# A minibinder for a strand edge and helix face of a pyrophosphokinase

An exposed β-strand beside a helix poses a mixed chemical problem. The strand offers backbone groups that need precisely aligned hydrogen-bond partners, while the surrounding surface intersperses small nonpolar side chains with polar and charged ones. A binder has to cover the nonpolar patches without leaving polar groups buried and unpaired. Here such a site lies on 2-amino-4-hydroxy-6-hydroxymethyldihydropteridine pyrophosphokinase, a folate biosynthesis enzyme from Gammaproteobacteria.

Target sequence: MTRVYIAIGSNLASPLEQVNAAVTALAAIPDSRMVAVSSFYRTPPLGPQDQPDYLNAAVALETELQAEALLDHTQRIELQQGRQRKAERWGPRTLDLDIMLFGDAVINSERLTVPHYDMKNRGFMLWPLYEIAPTLHFPDGATLRQALENLGAEKPAIW

Starting minibinder, 63 residues: EDPFPFNAIMFEDFDDETQAKLLRAFDEHFQGKLSDEEFQERLEEILREGYEEMRRRRLRENQ

Structure prediction before any mutation:
Amino acid sequence: MTRVYIAIGSNLASPLEQVNAAVTALAAIPDSRMVAVSSFYRTPPLGPQDQPDYLNAAVALETELQAEALLDHTQRIELQQGRQRKAERWGPRTLDLDIMLFGDAVINSERLTVPHYDMKNRGFMLWPLYEIAPTLHFPDGATLRQALENLGAEKPAIW
Amino acid sequence: EDPFPFNAIMFEDFDDETQAKLLRAFDEHFQGKLSDEEFQERLEEILREGYEEMRRRRLRENQ
Repeated sequence: MTRVYIAIGSNLASPLEQVNAAVTALAAIPDSRMVAVSSFYRTPPLGPQDQPDYLNAAVALETELQAEALLDHTQRIELQQGRQRKAERWGPRTLDLDIMLFGDAVINSERLTVPHYDMKNRGFMLWPLYEIAPTLHFPDGATLRQALENLGAEKPAIW
Repeated sequence: EDPFPFNAIMFEDFDDETQAKLLRAFDEHFQGKLSDEEFQERLEEILREGYEEMRRRRLRENQ
């Protein structure tokens, strides 16, 4: 089995319920098991300031799936659970599931970039990940702790 | 002040029965069967029981 880390983000009106649904759905992915769920964090929106705060979290799984098969499942979950704003069909995406790390793999395909291309710049990804995997190394040998120190971002508030 | 139902949960530390109970609690909250407060209380109960089972297992293994 391969240890994988997935970032969760939601800014729906009931983000706690949405993230709990995502955790349940991730745990049900075939040939996989849930390893850890981080605390839930509150992050202000980066774009239009009239949007609600994001709930951000990280999960760890063990999987026998290949990375693109795992991506098929995370994309399916995003689609099935993120389409709840029928009255605002032009609104922003409401659930984001990003594969941050897939074991020690480096993946650069048209569908998938692993490690996630921007995670070292995103405190809302690094902090929940640090909570569940404080000794984590990236495939290049750098540590998660070093990435957080380099970024200098303040830890987000607990939801 | 926004109450938060739990801190991080390290599922892999618990026995299979406790892990199943945790996942069921997440699912029941999602389905609307548990309020936020009921969900927090349920998780606390499951975690307490799971930590106690870990302690009992370690004591038995040392005999």

All structures and binding outcomes described here are computed by a structure prediction model rather than measured.

In the starting complex, the binder's N-terminal loop runs along target residues Met34 to Phe40, and its first helix lies against the target helix spanning Leu16 to Ala27. Each round makes one or more substitutions in the working design, the best variant so far, and is compared with it.

## The loop along the target strand

In round 1, A8S scores below the starting design. Binder Ala8 sits in the loop against target Ser38 and Glu131, with a backbone hydrogen bond to Ser39. Serine adds a hydroxyl that may lose water here without finding a partner, although the variant has no reliable pose in which to check this.

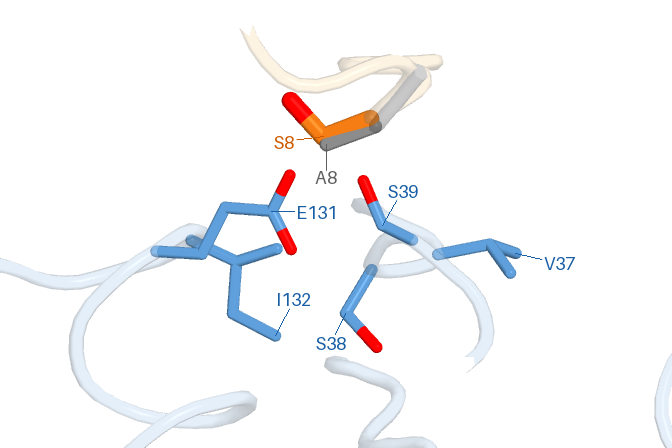
A8S beside target Ser38, Ser39 and Glu131, with the old side chain in gray, the new one in orange and target residues in blue. Dashes in these pictures mark polar contacts in a single prediction; the text goes by what most predictions agree on, which may be fewer bonds.

Round 2 introduces F11L, which scores far below the working design. Binder Phe11 covers target Met34, Val35 and Val37 while its backbone pairs with that of Val35. Leucine remains hydrophobic, yet the complex becomes uncertain, suggesting that the broad, flat ring suits these strand residues better than a branched chain does.

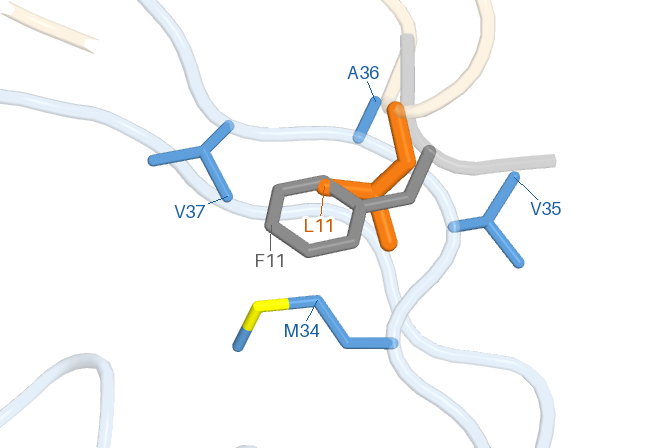
F11L beside target Met34, Val35, Ala36 and Val37.

The pair P5I/A8Y scores far below the working design in round 3. Binder Pro5 originally touches target Leu16 and restricts the loop's backbone. Isoleucine lifts that restriction, while tyrosine puts a large ring where the Ala8 methyl meets target Ser38 and Glu131. Either change could account for the lack of a dependable pose.

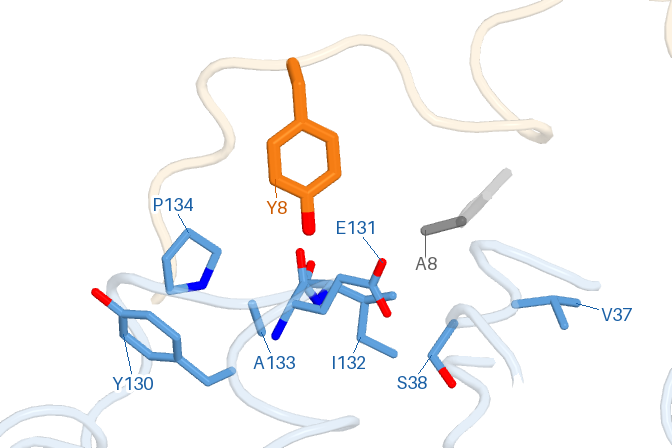
A8Y laid onto the earlier pose, near target Ser38, Tyr130, Glu131 and Ile132.

With A8G, round 4 also scores far below the working design, and the binder's placement is unresolved. Glycine removes the methyl that rests on target Ser38 and Glu131 and makes the loop more flexible. Together with the serine result, this suggests a preference for a small nonpolar side chain at position 8.

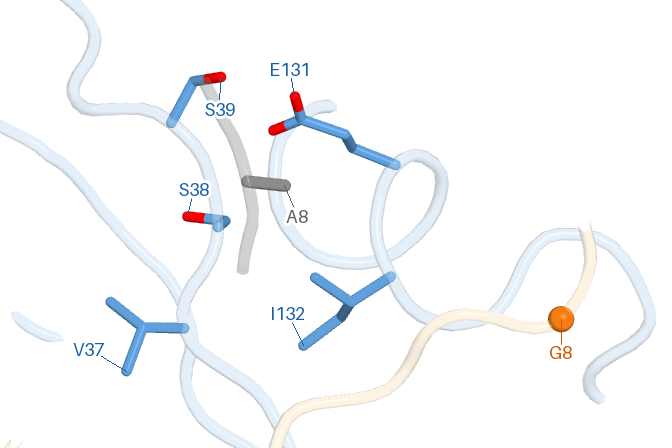
A8G laid onto the earlier pose, near target Ser38, Ser39 and Glu131.

Round 5 combines F11L/L23V and scores far below the working design. Besides removing the ring from the target strand, it shortens binder Leu23, which reaches from the first helix to target Ala27. No clear binding mode emerges. Since F11L alone is already very costly, the effect of valine cannot be judged.

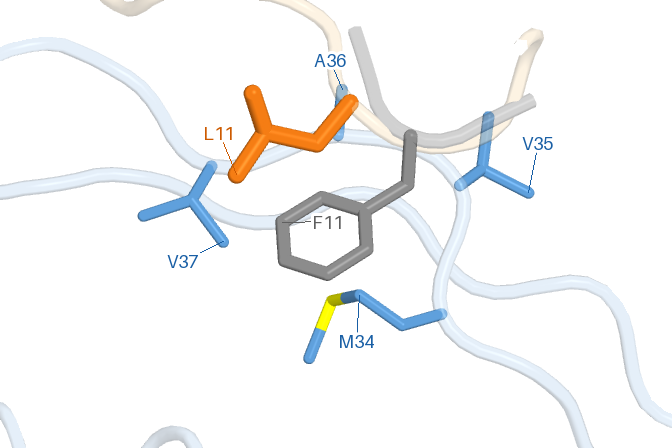
F11L from the double variant, laid onto the earlier pose beside target Met34 to Val37.

In round 6, F11S scores below the working design. Serine is too small to replace the ring across target Met34, Val35 and Val37, and its own contacts are uncertain. Both single substitutions point to a preference for phenylalanine, but the contacts do not explain why serine costs less than leucine.

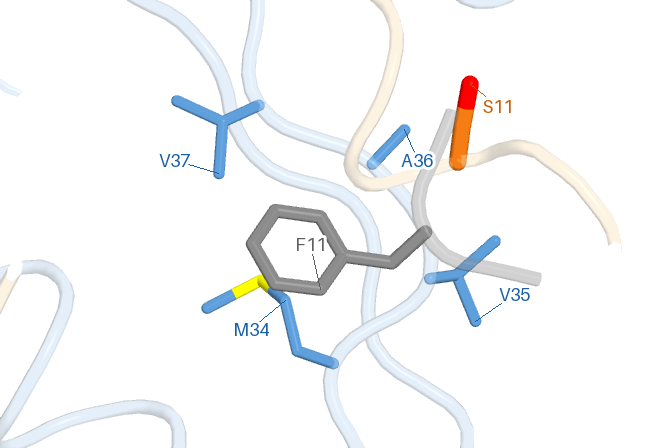
F11S laid onto the earlier pose beside target Met34, Val35 and Val37.

## The aromatic residues around target Asn20

F26Q, in round 7, scores far below the working design. Binder Phe26 projects from the first helix onto target Asn20 and Val23. Glutamine could in principle hydrogen-bond to the asparagine, but no well-defined complex is predicted. Its flexible polar chain is probably a poor substitute for a ring against valine.

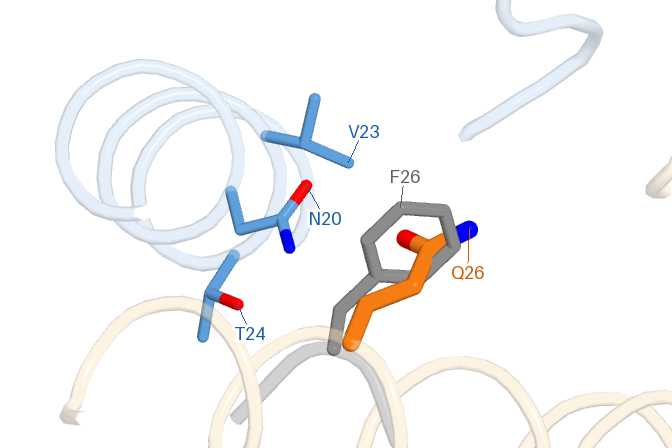
F26Q laid onto the earlier pose, with target Asn20, Val23 and Thr24.

Round 8 makes F39L, and the variant scores far below the working design. Binder Phe39 reaches target Asn20 from the second helix, whereas the leucine variant cannot be placed with confidence. The ring may supply needed reach or support the packing between the binder's helices.

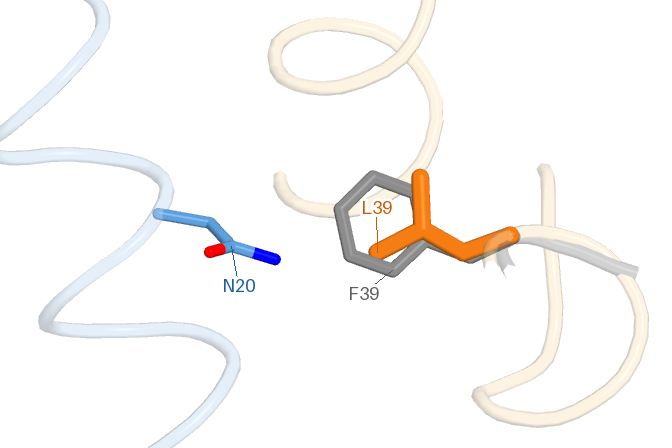
F39L laid onto the earlier pose, with target Asn20.

## Contacts across the loop and first helix

In round 9, F4Y/H29N scores far below the working design. Binder Phe4 lies among target Ser39, Phe40, Ile158 and Trp159, while binder His29 touches target Leu16 and Glu17 and hydrogen-bonds to Asn20. Tyrosine brings a hydroxyl to a largely nonpolar patch, and asparagine may fall short of histidine's partners. The resulting pose is unreliable, and the two effects cannot be separated.

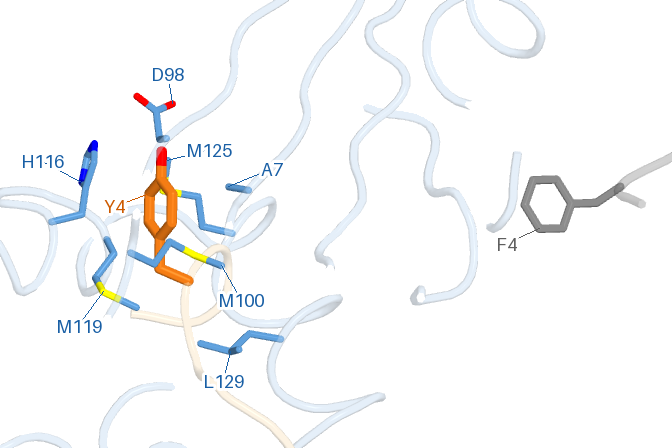
F4Y laid onto the earlier pose, with target residues including Asp98, Met100, His116 and Met119.

The round 10 variant, P5W/F11D, scores far below the working design. A bulky tryptophan replaces the proline against target Leu16, and a carboxylate replaces the ring on target Met34, Val35 and Val37. Burying charge on that nonpolar surface is expected to be costly, though either substitution could contribute to the poorly defined complex.

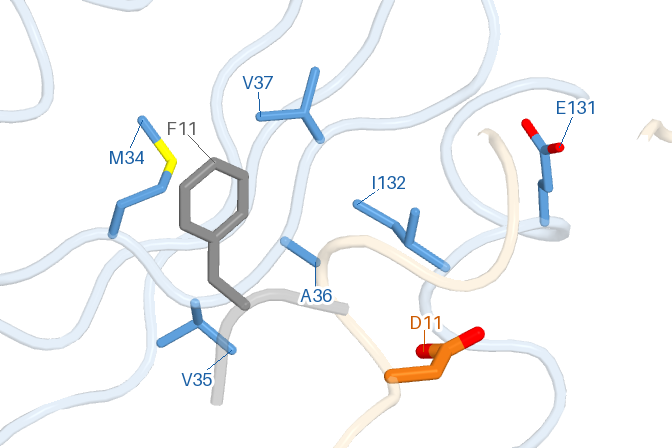
F11D laid onto the earlier pose, near target Met34 to Val37, Glu131 and Ile132.

Round 11 changes adjacent loop residues with F6M/N7D and scores far below the working design. Binder Phe6 rests on target Val37 and Phe40, whereas binder Asn7 only grazes target Ser39. The variant has no trustworthy pose. Lost aromatic packing is a plausible cause, but the new charge at position 7 could also matter.

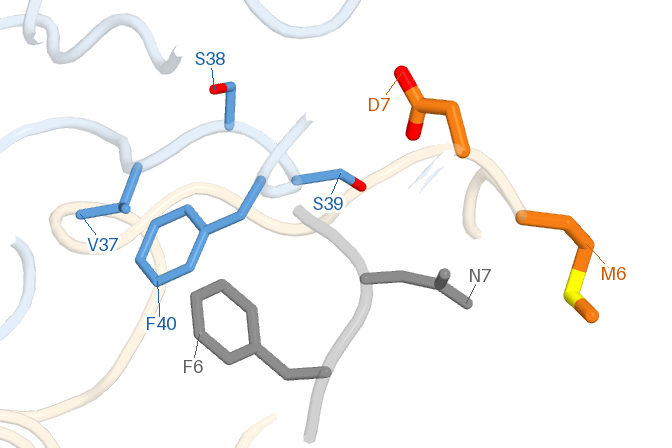
F6M/N7D laid onto the earlier pose beside target Val37 to Phe40.

F30G scores far below the working design in round 12. Binder Phe30, in the first helix, contacts target Ala21, and with glycine there the binder's position becomes uncertain. Glycine offers no side chain for packing and tends to destabilize helices, either of which might explain the drop.

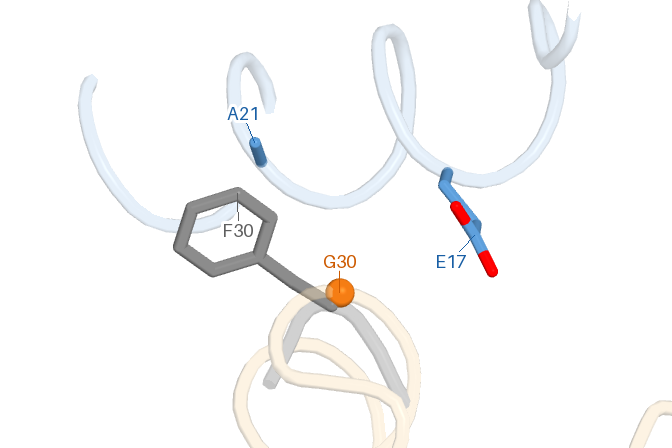
F30G laid onto the earlier pose, with target Glu17 and Ala21.

In round 13, F4Y/Q19W scores far below the working design. The tyrosine again alters the ring that meets target Phe40, Ile158 and Trp159, while tryptophan enlarges a first-helix residue that only brushes target Met34. The new contacts are unresolved. Both variants containing F4Y fare poorly, but neither isolates it.

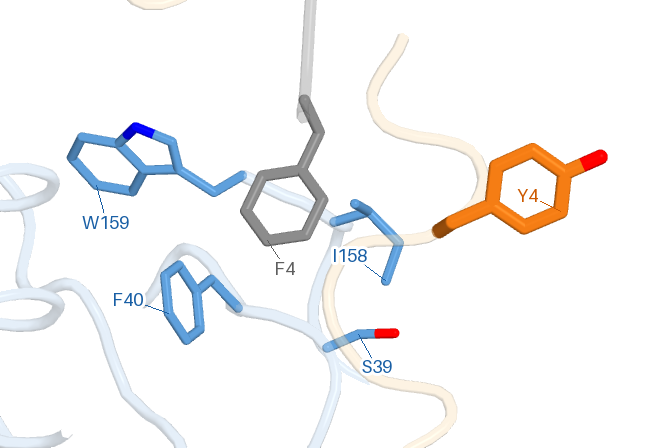
F4Y laid onto the earlier pose, with target Ser39, Phe40, Ile158 and Trp159.

Round 14 brings M10S, which scores far below the working design. Binder Met10 covers target Ala36 and sits between binder Ile9 and Phe11, whose backbones pair with the target strand. The serine variant lacks a settled pose, perhaps because the longer nonpolar chain both supplies packing and shelters those hydrogen bonds from water.

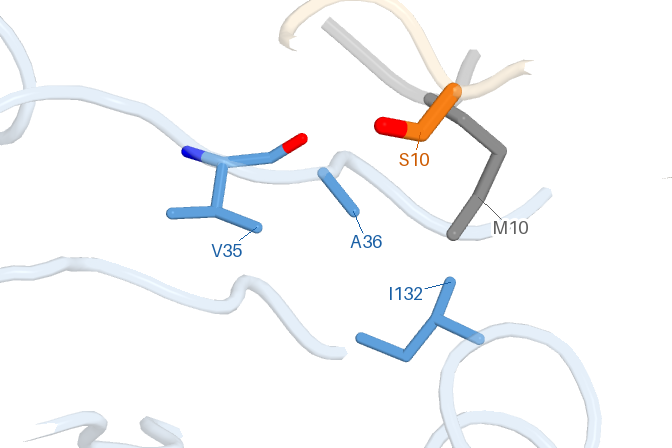
M10S laid onto the earlier pose, with target Val35, Ala36 and Ile132.

Round 15 makes F30S, which scores far above the working design and is carried forward. Where binder Phe30 contacts target Ala21, Ser30 fits against both Asn20 and Ala21. The loop adjusts too: binder Ala8 gains a backbone hydrogen bond to target Glu131, binder Phe4 leaves target Ile158 and Trp159, and binder Phe6 loses target Val37. A small polar side chain may seat the helix better on this partly polar surface, while retaining the β-carbon and backbone restraint that glycine lacks.

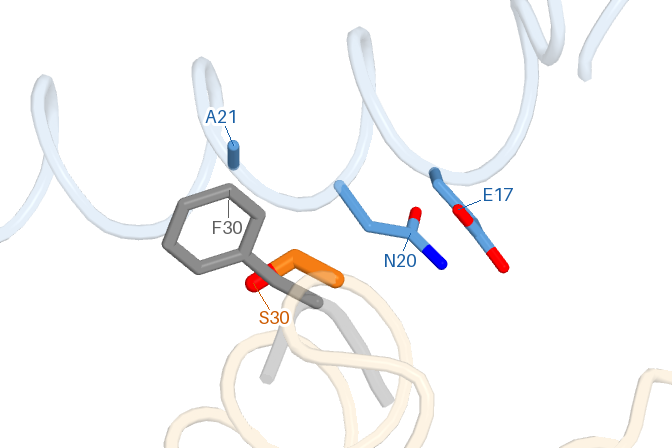
F30S beside target Glu17, Asn20 and Ala21.

## The loop near target Arg3

In round 16, E12Q scores far below the working design, which now contains Ser30. Binder Glu12 forms a salt bridge with target Arg3 and meets target Val35 through both packing and backbone pairing. Glutamine has a similar shape but no charge, and gives an uncertain complex. The attraction to Arg3 appears to outweigh any repulsion from nearby target Glu62.

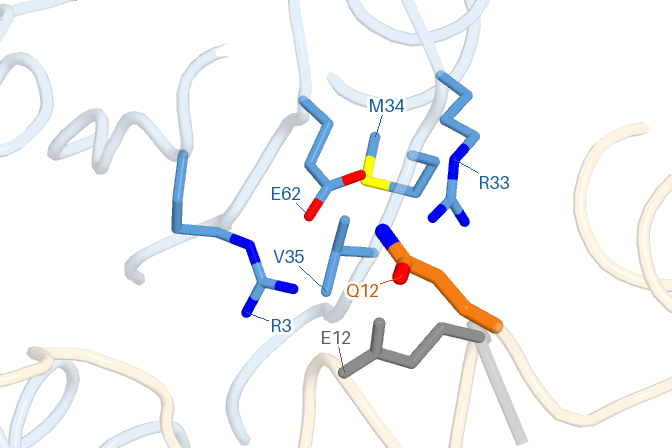
E12Q laid onto the earlier pose, with target Arg3, Val35 and Glu62.

E12L likewise scores far below the working design in round 17. The binder shifts, and Leu12 lies against target Leu79 and Gly82 in place of Arg3 and Val35. Binder Phe6, Met10 and Phe11 lose their packing against target Phe40, Ala36 and Val35, respectively. Both neutral replacements thus suggest that the salt bridge helps hold the loop in register.

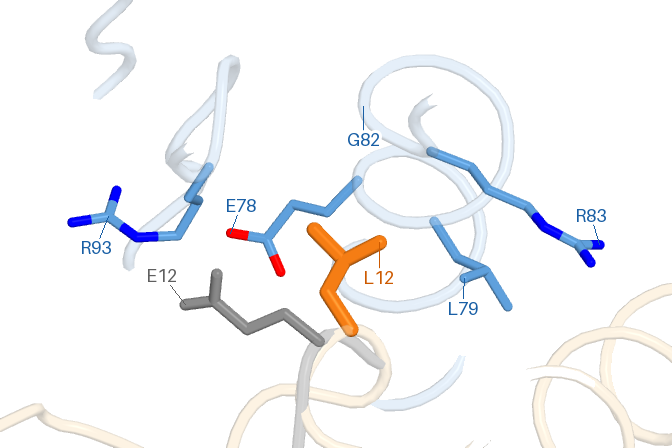
E12L with the old binder laid onto the new pose, near target Glu78, Leu79, Gly82 and Arg83.

## The binder's helices and the strand pairing

Round 18 combines D27A/Y51R and scores above the working design, so both substitutions are kept. Binder Ala27 retains the packing and backbone hydrogen bond that Asp27 makes with target Thr24, and binder Phe6 regains target Val37. Position 51, in the second helix, has no persistent target contact as either tyrosine or arginine. Alanine may help by favoring the helix and removing a charge from the interface, but an indirect contribution from Arg51 cannot be excluded.

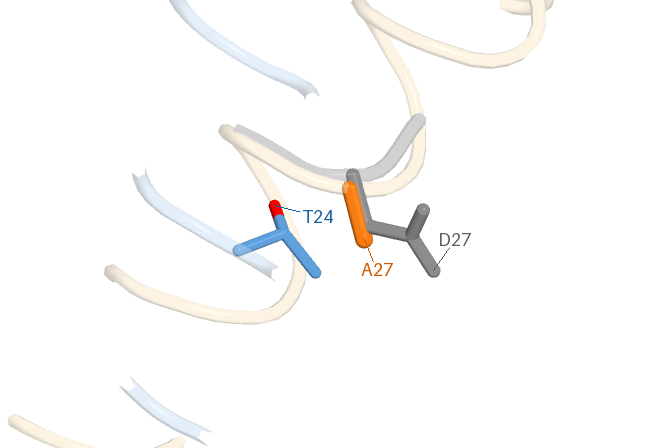
D27A beside target Thr24.

In round 19, F11G/E12A scores far below the updated working design. It removes both the ring spanning target Met34 to Val37 and the carboxylate paired with target Arg3, leaving no convincing pose. Glycine and alanine can still form backbone hydrogen bonds, so the result suggests that strand pairing here needs side-chain support.

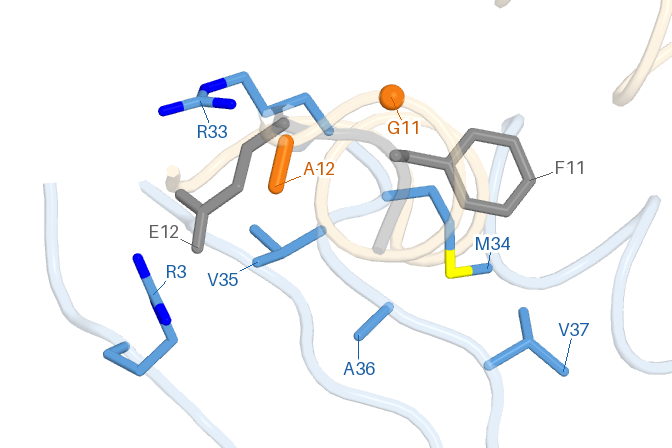
F11G/E12A laid onto the earlier pose, with target Arg3 and Arg33 to Val37.

## The whole interface

The best design in the series is the round 18 variant, which carries D27A/F30S/Y51R. It scores far above the starting design, and its interface is predicted with confidence.

Final sequence: EDPFPFNAIMFEDFDDETQAKLLRAFAEHSQGKLSDEEFQERLEEILREGREEMRRRRLRENQ

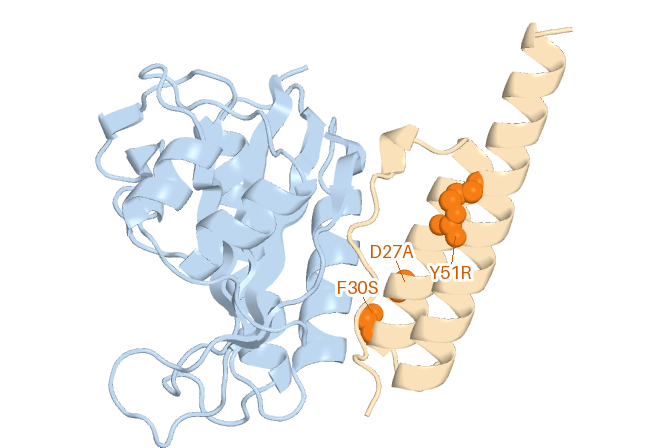
The final complex, with the target in pale blue, the binder in pale orange and the side chains that differ from the start as orange spheres.

In this model, binder Phe4 and Pro5 have exchanged partners relative to the start: Phe4 meets target Leu16, and Pro5 meets target Ile158 and Trp159. Binder Met10 also reaches target Ile132, and binder Asp36 touches target Leu16.

Along the target strand, the predictions favor a loop that pairs its backbone with target Val35 and Val37 through binder positions 9, 11 and 12. The preferred side chains are a small nonpolar alanine at 8, a long nonpolar methionine at 10, a phenylalanine ring at 11 and a negatively charged glutamate at 12, facing target Arg3. Against the target helix, they favor aromatic rings at binder positions 26 and 39 and a compact serine at 30. Alanine at 27 is supported only together with arginine at 51. Binder Phe4, Pro5, Phe6, Leu23 and His29 are reasonable to retain, although none is tested alone.

The predictions disfavor glycine at binder positions 8 and 30, serine at 8, 10 and 11, nonaromatic replacements for the rings at 11, 26 and 39, and loss of the negative charge at 12.